The target is a MarR family winged helix-turn-helix transcriptional regulator from Bacillaceae.

Target sequence: MSQDADMNVYEQLLISLKKVHRSSVDVMKQNAQELSPGQLFLLFMIYEHGKMKMTDIAHYFGITPGAATGIADKLEKQALIERGRDANDRRMVVISLSDKGLAYVLNQKKAHVKVFESIFGQFSEEELAATVHSLNKIYHALDQYQAEHSSD

Starting minibinder: EDEVDRFFDKLFDAPNFDAFRAALQLAADLFPPPARRRGRGSRRRRRRMRRMIRRFEDFFQRYFLFF

The two are predicted to dock like this:
Amino acid sequence: MSQDADMNVYEQLLISLKKVHRSSVDVMKQNAQELSPGQLFLLFMIYEHGKMKMTDIAHYFGITPGAATGIADKLEKQALIERGRDANDRRMVVISLSDKGLAYVLNQKKAHVKVFESIFGQFSEEELAATVHSLNKIYHALDQYQAEHSSD
Amino acid sequence: EDEVDRFFDKLFDAPNFDAFRAALQLAADLFPPPARRRGRGSRRRRRRMRRMIRRFEDFFQRYFLFF
Repeated sequence: MSQDADMNVYEQLLISLKKVHRSSVDVMKQNAQELSPGQLFLLFMIYEHGKMKMTDIAHYFGITPGAATGIADKLEKQALIERGRDANDRRMVVISLSDKGLAYVLNQKKAHVKVFESIFGQFSEEELAATVHSLNKIYHALDQYQAEHSSD
Repeated sequence: EDEVDRFFDKLFDAPNFDAFRAALQLAADLFPPPARRRGRGSRRRRRRMRRMIRRFEDFFQRYFLFF
């Protein structure tokens, strides 16, 4: 307790960001999930790209084409993805989200927001908006620092 | 079966985030950033393993909280 009172504001900020991040992750882990984290990762990756070639998935992870086919088989059995052939090269297997797979990804995003609504529902809209504003300022400062130091 | 593929399957099939994180940490411990090591196929396998580890670590950092 007294150790916290002796910290300067920058140390306090760093610790607060770490605590909020860690606690947020712990809260989200308590959500019920039907898919493994790895399956969610692949679905999210496909969602971001729209369609993906099987060979690109294998290359991205550094796995063999056989292993990439195996994970696609698992998700296809759950009706979460659709498999097809590239229009220009029919030897190429292309993977996209099914309607069920898309709904699953979108529902996962909504579930995280719903948990936050449950936790912070007693906060006023004004208090939440001020918090979001402050967090955005922190993000932009960090992002600007990275841009200035990565360009060199 | 390829060793990199086996670790990938363990990560992909991990039943929850605690199991996933444990498997990822084990892979990272077994395949640390480059040291001078010699062995048939070890350099290529290490590169593939490190690539896989980085992709899953990036997923944790970039996408987990935004779901």

All structures and binding outcomes here are computed predictions, and none has been measured in an assay.

## Variant 1: the two ends

Glu1Met with Phe64Gly is predicted to bind much worse than the starting design, our first template. Binder Glu1 has no steady contact to lose, but Phe64 rests against target Val25. Glycine removes that ring and loosens the backbone, making it the likelier culprit, though the variant yields no reliable pose to check.

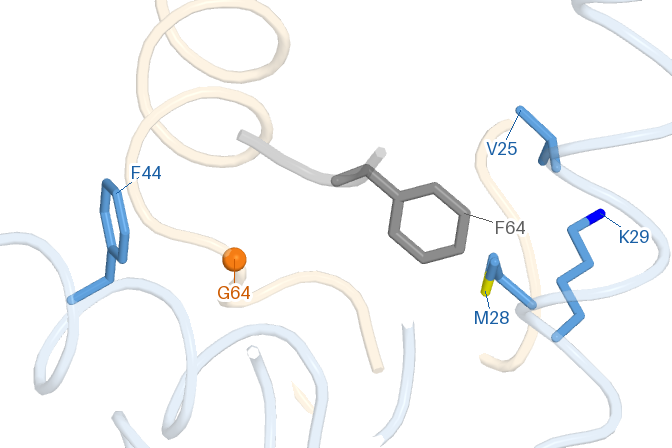
Phe64Gly on the template's pose near target Val25, Met28 and Lys29, with the old side chain gray, the new orange and target residues blue. Each close-up shows one of several predicted models, with close polar atoms joined by dashes; the text follows the consensus of the predictions, so the two can differ.

## Variant 2: positions 12 and 52

Phe12Tyr with Met52Asn is strongly disfavored by the calculation. In the template, Phe12 of helix 1 sits among target Gly38, Gln39, Leu42, Ile71, Lys74 and Leu75, while binder Met52 only grazes target Phe61. No convincing complex emerges. The added hydroxyl may fit poorly in that largely nonpolar pocket, or asparagine may weaken helix 3.

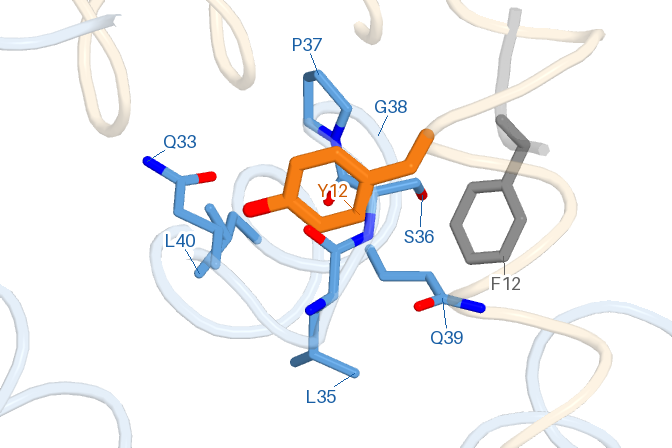
Phe12Tyr on the template's pose, near target Ser36, Gly38 and Gln39.

## Variant 3: amides in helix 1

For Asp5Asn with Phe12Gln, the predicted effect is strongly negative. The template's Asp5 hydrogen-bonds to target Thr64, including its backbone, and lies against Ala67. Asparagine keeps the shape but gives up the charge, while glutamine brings a polar group to target Leu42 and Ile71. Either could explain why the binder has no dependable placement.

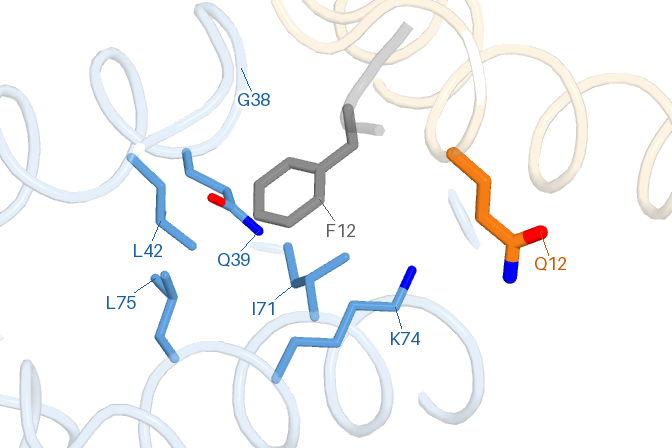
Phe12Gln on the template's pose, among target Leu42, Ile71 and Leu75.

## Variant 4: positions 11, 18 and 20

Leu11Lys, Asp18Tyr and Phe20Leu together are predicted to bind far worse, with an uncertain pose. In the template, Leu11 brushes target Gly38, Asp18 has no steady partner, and Phe20 of helix 2 covers target Pro37. Aromatic rings pack well on proline, so that loss may matter, but so may a new charge at binder position 11.

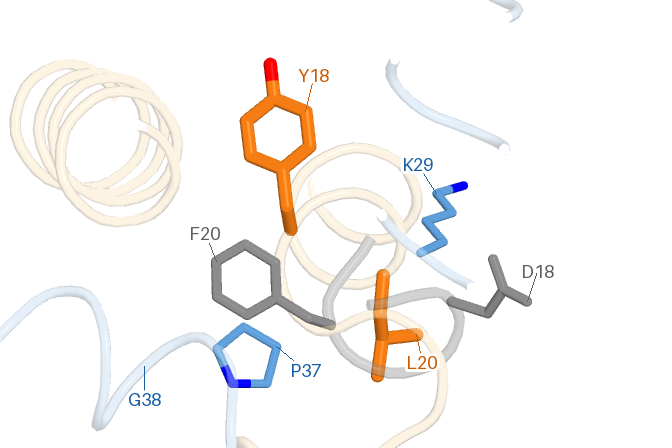
Phe20Leu and Asp18Tyr on the template's pose, with target Lys29, Pro37 and Gly38.

## Variant 5: positions 13 and 55

The calculation heavily disfavors Asp13Glu with Arg55Gln and cannot place the binder with confidence. The template's Asp13 forms a salt bridge with target Lys74, which glutamate could in principle keep. Arg55, in helix 3, lies along target Tyr60 and Phe61 and hydrogen-bonds to the former's backbone. The shorter, neutral glutamine may be unable to do both.

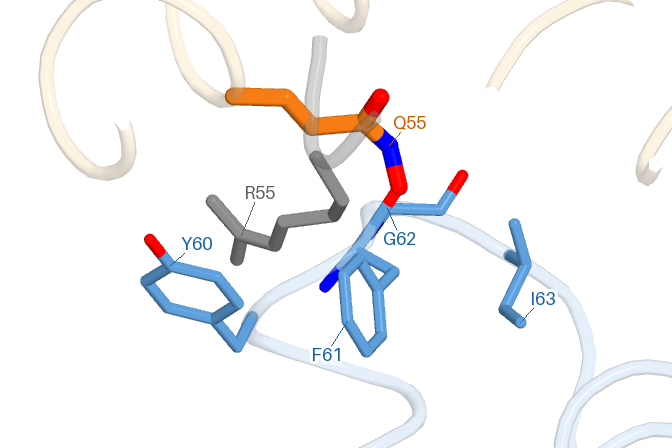
Arg55Gln beside target Tyr60, Phe61 and Gly62.

## Variant 6: positions 5 and 12

Asp5Arg with Phe12Leu has a large negative predicted effect. The pose shifts: binder Arg5 lies against target Ile63 and Thr64, and Asp9 takes over the hydrogen bonds to Thr64. Binder Leu12 moves onto target Phe61, Ile63 and Ile71, which Phe8 vacates. Helix 1 seems to slide by about a turn, perhaps to keep an aspartate at Thr64, so this says little about leucine in the original pocket.

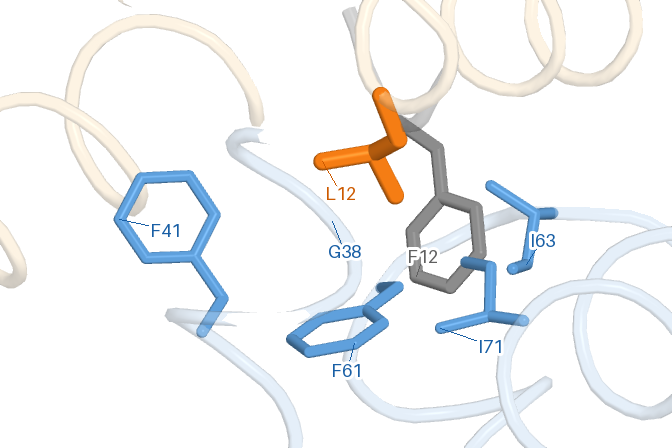
Phe12Leu with the old binder laid onto the new pose, near target Phe61, Ile63 and Ile71.

## Variant 7: positions 12 and 55

Phe12Glu with Arg55Leu is predicted to bind much worse, and no trustworthy pose remains. A carboxylate is probably costly beside target Leu42 and Ile71, even with Lys74 nearby. Leucine at binder position 55 also cannot donate arginine's side-chain hydrogen bond to the target backbone.

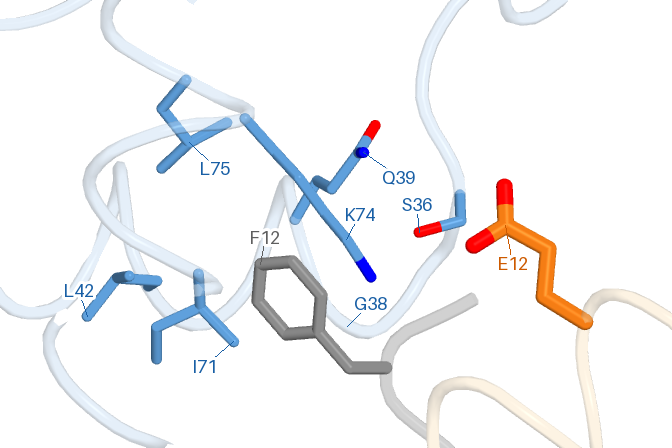
Phe12Glu on the template's pose, near target Leu42, Ile71 and Lys74.

## Variant 8: positions 12 and 65

Phe12Lys with Leu65His is likewise strongly disfavored by the calculation. Lysine would bring a positive charge into the greasy pocket next to target Lys74, while histidine replaces a leucine in the binder's tail that touches target Ser24. With the pose unresolved, I can only infer that the pocket dislikes either charge.

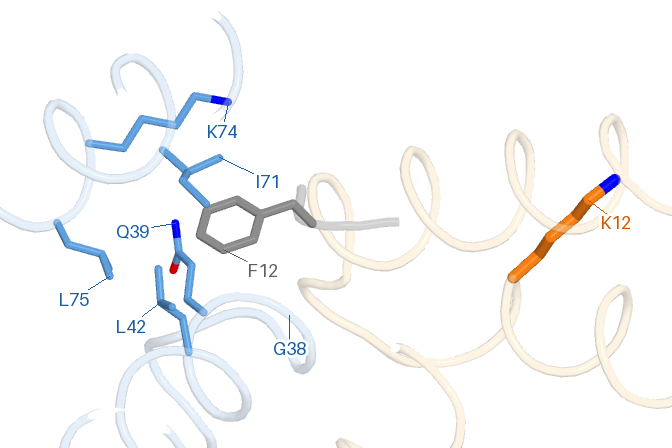
Phe12Lys on the template's pose, near target Leu42, Ile71 and Lys74.

## Variant 9: positions 17, 55 and 65

The predicted effect of Phe17His, Arg55Ala and Leu65Phe is strongly negative, with no settled complex. Histidine makes the ring facing target Lys29 and Pro37 more polar, and alanine removes the side chain lying along target Tyr60 and Phe61. Those changes could mask whatever the larger residue at binder position 65 does near target Ser24.

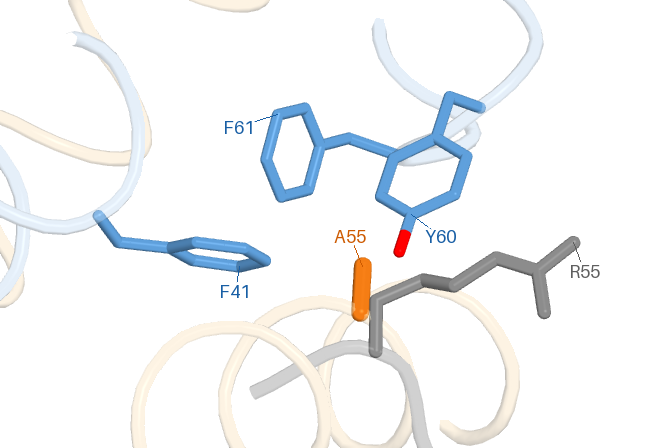
Arg55Ala on the template's pose, with target Phe41, Tyr60 and Phe61.

## Variant 10: positions 5 and 55

Asp5Arg with Arg55Leu is predicted to bind far worse and has no credible pose. It removes the side chains that hydrogen-bond to the target backbone at Thr64 and Tyr60. Replacing either binder residue has repeatedly accompanied a large predicted loss, although always alongside other mutations.

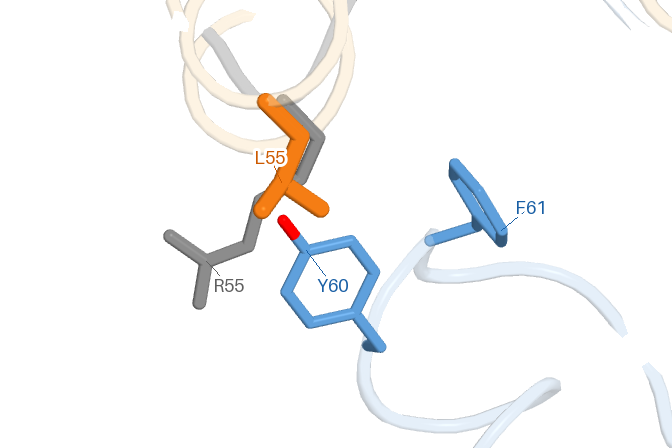
Arg55Leu on the template's pose, beside target Tyr60 and Phe61.

## Variant 11: positions 2 and 48

Asp2Gln with Arg48Asp is disfavored by the calculation. Binder position 2 loses only a glancing contact with target Thr64, but position 48, in helix 3, loses its hydrogen bond to the backbone of target Gly62. Aspartate is short and cannot donate to a carbonyl, which probably matters more. Binder Arg51 also leaves target Phe61, while Phe17 picks up target Gln33.

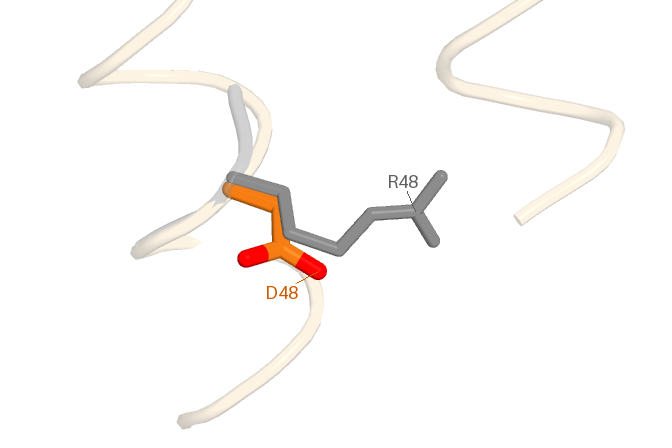
Arg48Asp, with the old binder laid onto the new pose and no target residue near enough to draw.

## Variant 12: positions 60 and 67

Phe60Tyr with Phe67Trp is predicted to bind better and becomes the template. Binder position 60, previously without a steady contact, now skims target Val25 and Lys29. Trp67 keeps target Phe44 and lies against Lys109 and His112, giving up Leu40 and a backbone hydrogen bond to His112. Binder Tyr63 gains a hydrogen bond to target Gln108, and Arg51 gains one to the backbone of target Tyr60. The benefit may come from either ring or from these adjustments.

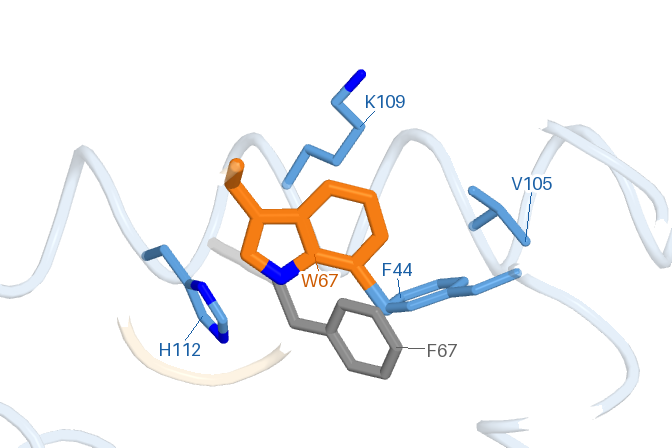
Phe67Trp with the old binder laid onto the new pose, near target Phe44, Lys109 and His112.

## Variant 13: arginines in helix 3

Arg48Lys with Arg51Thr has a strongly negative predicted effect, leaving the pose in doubt. In the template, Arg48 hydrogen-bonds to the backbone of target Gly62, and Arg51 to that of target His59 and Tyr60. Lysine keeps the charge but lacks the broad guanidinium donor, and threonine is probably too short to reach.

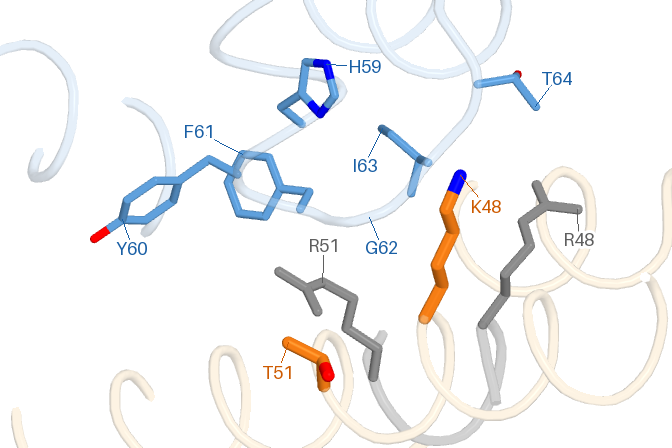
Arg48Lys and Arg51Thr beside target His59, Tyr60 and Gly62.

## Variant 14: positions 12 and 67

Phe12Ala with Trp67Phe is predicted to bind much worse, and the binder finds no firm placement. Phenylalanine at binder position 67 merely restores the starting residue in place of the indole against target Phe44, Lys109 and His112. Alanine is more suspect, since it would leave the pocket at target Leu42 and Ile71 mostly empty.

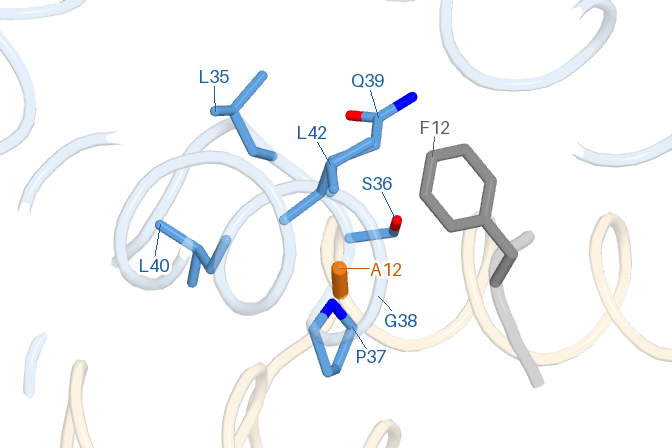
Phe12Ala on the template's pose, near target Gly38, Gln39 and Leu42.

## Variant 15: positions 12, 25 and 67

Phe12Leu, Gln25Asp and Trp67Phe together are favored by the calculation, and all pass into the template. Binder Leu12 keeps the backbone hydrogen bond to target Ser36 and packs against Gly38, Leu42 and Ile71. Position 25 has no steady contact before or after, and Phe67 retains only target His112. In helix 2, Phe17 trades target Leu40 for Lys29 and Phe41, and Phe20 gains target Gly38.

The contacts do not clearly explain the gain. Still, leucine evidently can occupy the pocket, which points toward Asp5Arg as the problem in variant 6 and Phe12Ala in variant 14.

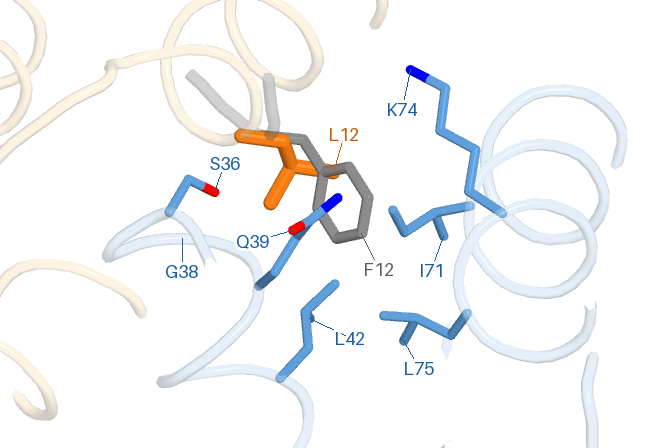
Phe12Leu among target Gly38, Leu42 and Ile71.

## Variant 16: the tail

For Leu65Phe with Phe66Ser, the predicted effect is positive, and both are carried forward. Binder Leu65 has no steady contact in the template, whereas Phe65 lies against target His21, Ser24 and Val25. Ser66 gives up packing on target Phe44 but hydrogen-bonds to Lys109 and, through its backbone, to His112. Binder Phe67 adds a backbone hydrogen bond to target Lys109. The tail appears better seated, though the two contributions cannot be separated.

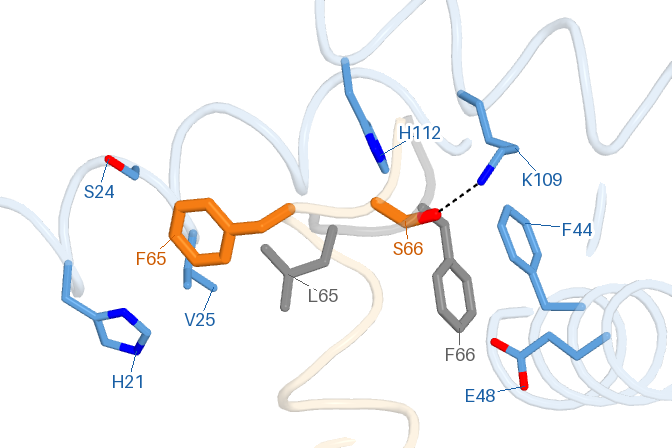
Leu65Phe and Phe66Ser, with target His21, Ser24, Val25, Lys109 and His112.

## Variant 17: positions 20 and 65

Phe20Tyr with Phe65Ser is predicted to bind worse. Binder Tyr20 keeps target Pro37 and Phe41 but loses Gly38, and Ser65 loses the whole patch at target His21, Ser24 and Val25. The pose also shifts, with binder Asp9 replacing Asp5 at target Thr64 and Ala67. Both the lost tail packing and the extra hydroxyl at position 20 could contribute.

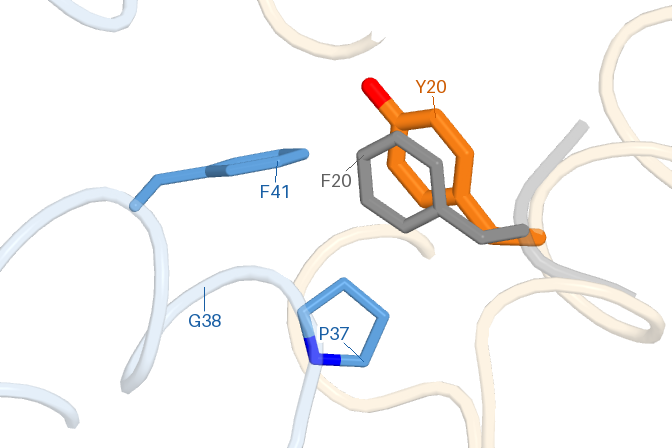
Phe20Tyr against target Pro37, Gly38 and Phe41.

## Variant 18: positions 1, 20 and 63

Glu1Pro, Phe20Met and Tyr63Val are strongly disfavored by the calculation. Binder Pro1 gains contact with target Thr64, while Met20 loses target Gly38. Val63 still touches target Leu40, Phe41 and Phe44 but loses tyrosine's hydrogen bonds to Gln108 and His112, and binder Tyr60 loses its bond to target Lys29. The lost polar contacts are a plausible cause, though no mutation is isolated.

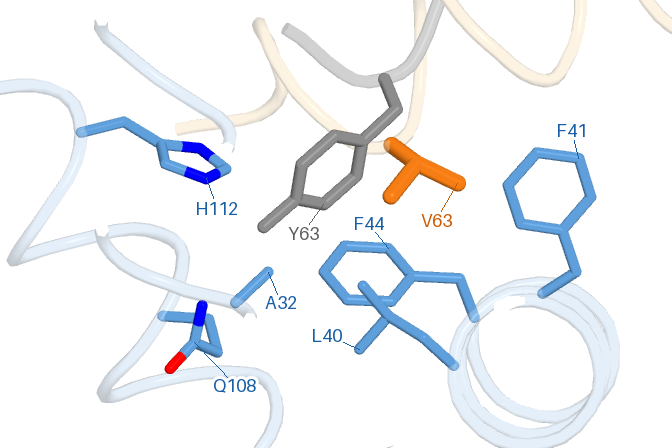
Tyr63Val near target Leu40, Phe41, Phe44, Gln108 and His112.

## The final design

The best design is variant 16, carrying Phe12Leu, Gln25Asp, Phe60Tyr, Leu65Phe and Phe66Ser. It is predicted to bind far better than the start, with a confidently modelled interface.

Final sequence: EDEVDRFFDKLLDAPNFDAFRAALDLAADLFPPPARRRGRGSRRRRRRMRRMIRRFEDFYQRYFFSF

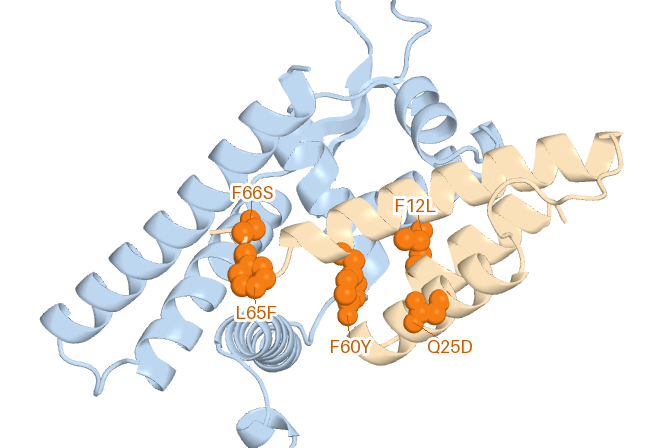
The final complex, with the target pale blue, the binder pale orange and side chains that differ from the start as orange spheres.

## What the target wants

The predictions favor a hydrophobic center held by polar contacts at its edges, although every variant combines mutations and single-site preferences remain inferences. In binder helix 1, they favor Asp5 at target Thr64, Phe8 against target Phe61, Ile63 and Ile71, and leucine or phenylalanine at position 12 against target Leu42 and Ile71. Binder Asp13 pairs with target Lys74. In helix 2, Phe17 and Phe20 cover target Pro37 and Phe41.

In helix 3, the favored design keeps arginines at 48, 51 and 55 to reach the target backbone from His59 to Gly62, and aromatic rings at 56, 59, 60 and 63 around target Phe41. Binder Tyr60 also hydrogen-bonds to target Lys29, and Tyr63 to target Gln108 and His112. The tail does best with phenylalanines at 64 and 65 near target Val25, followed by a serine that bonds to target Lys109.

The predictions argue against polar, charged or tiny side chains at binder position 12, replacing Asp5 or the three arginines, altering Phe20, and stripping the rings from positions 63 to 65.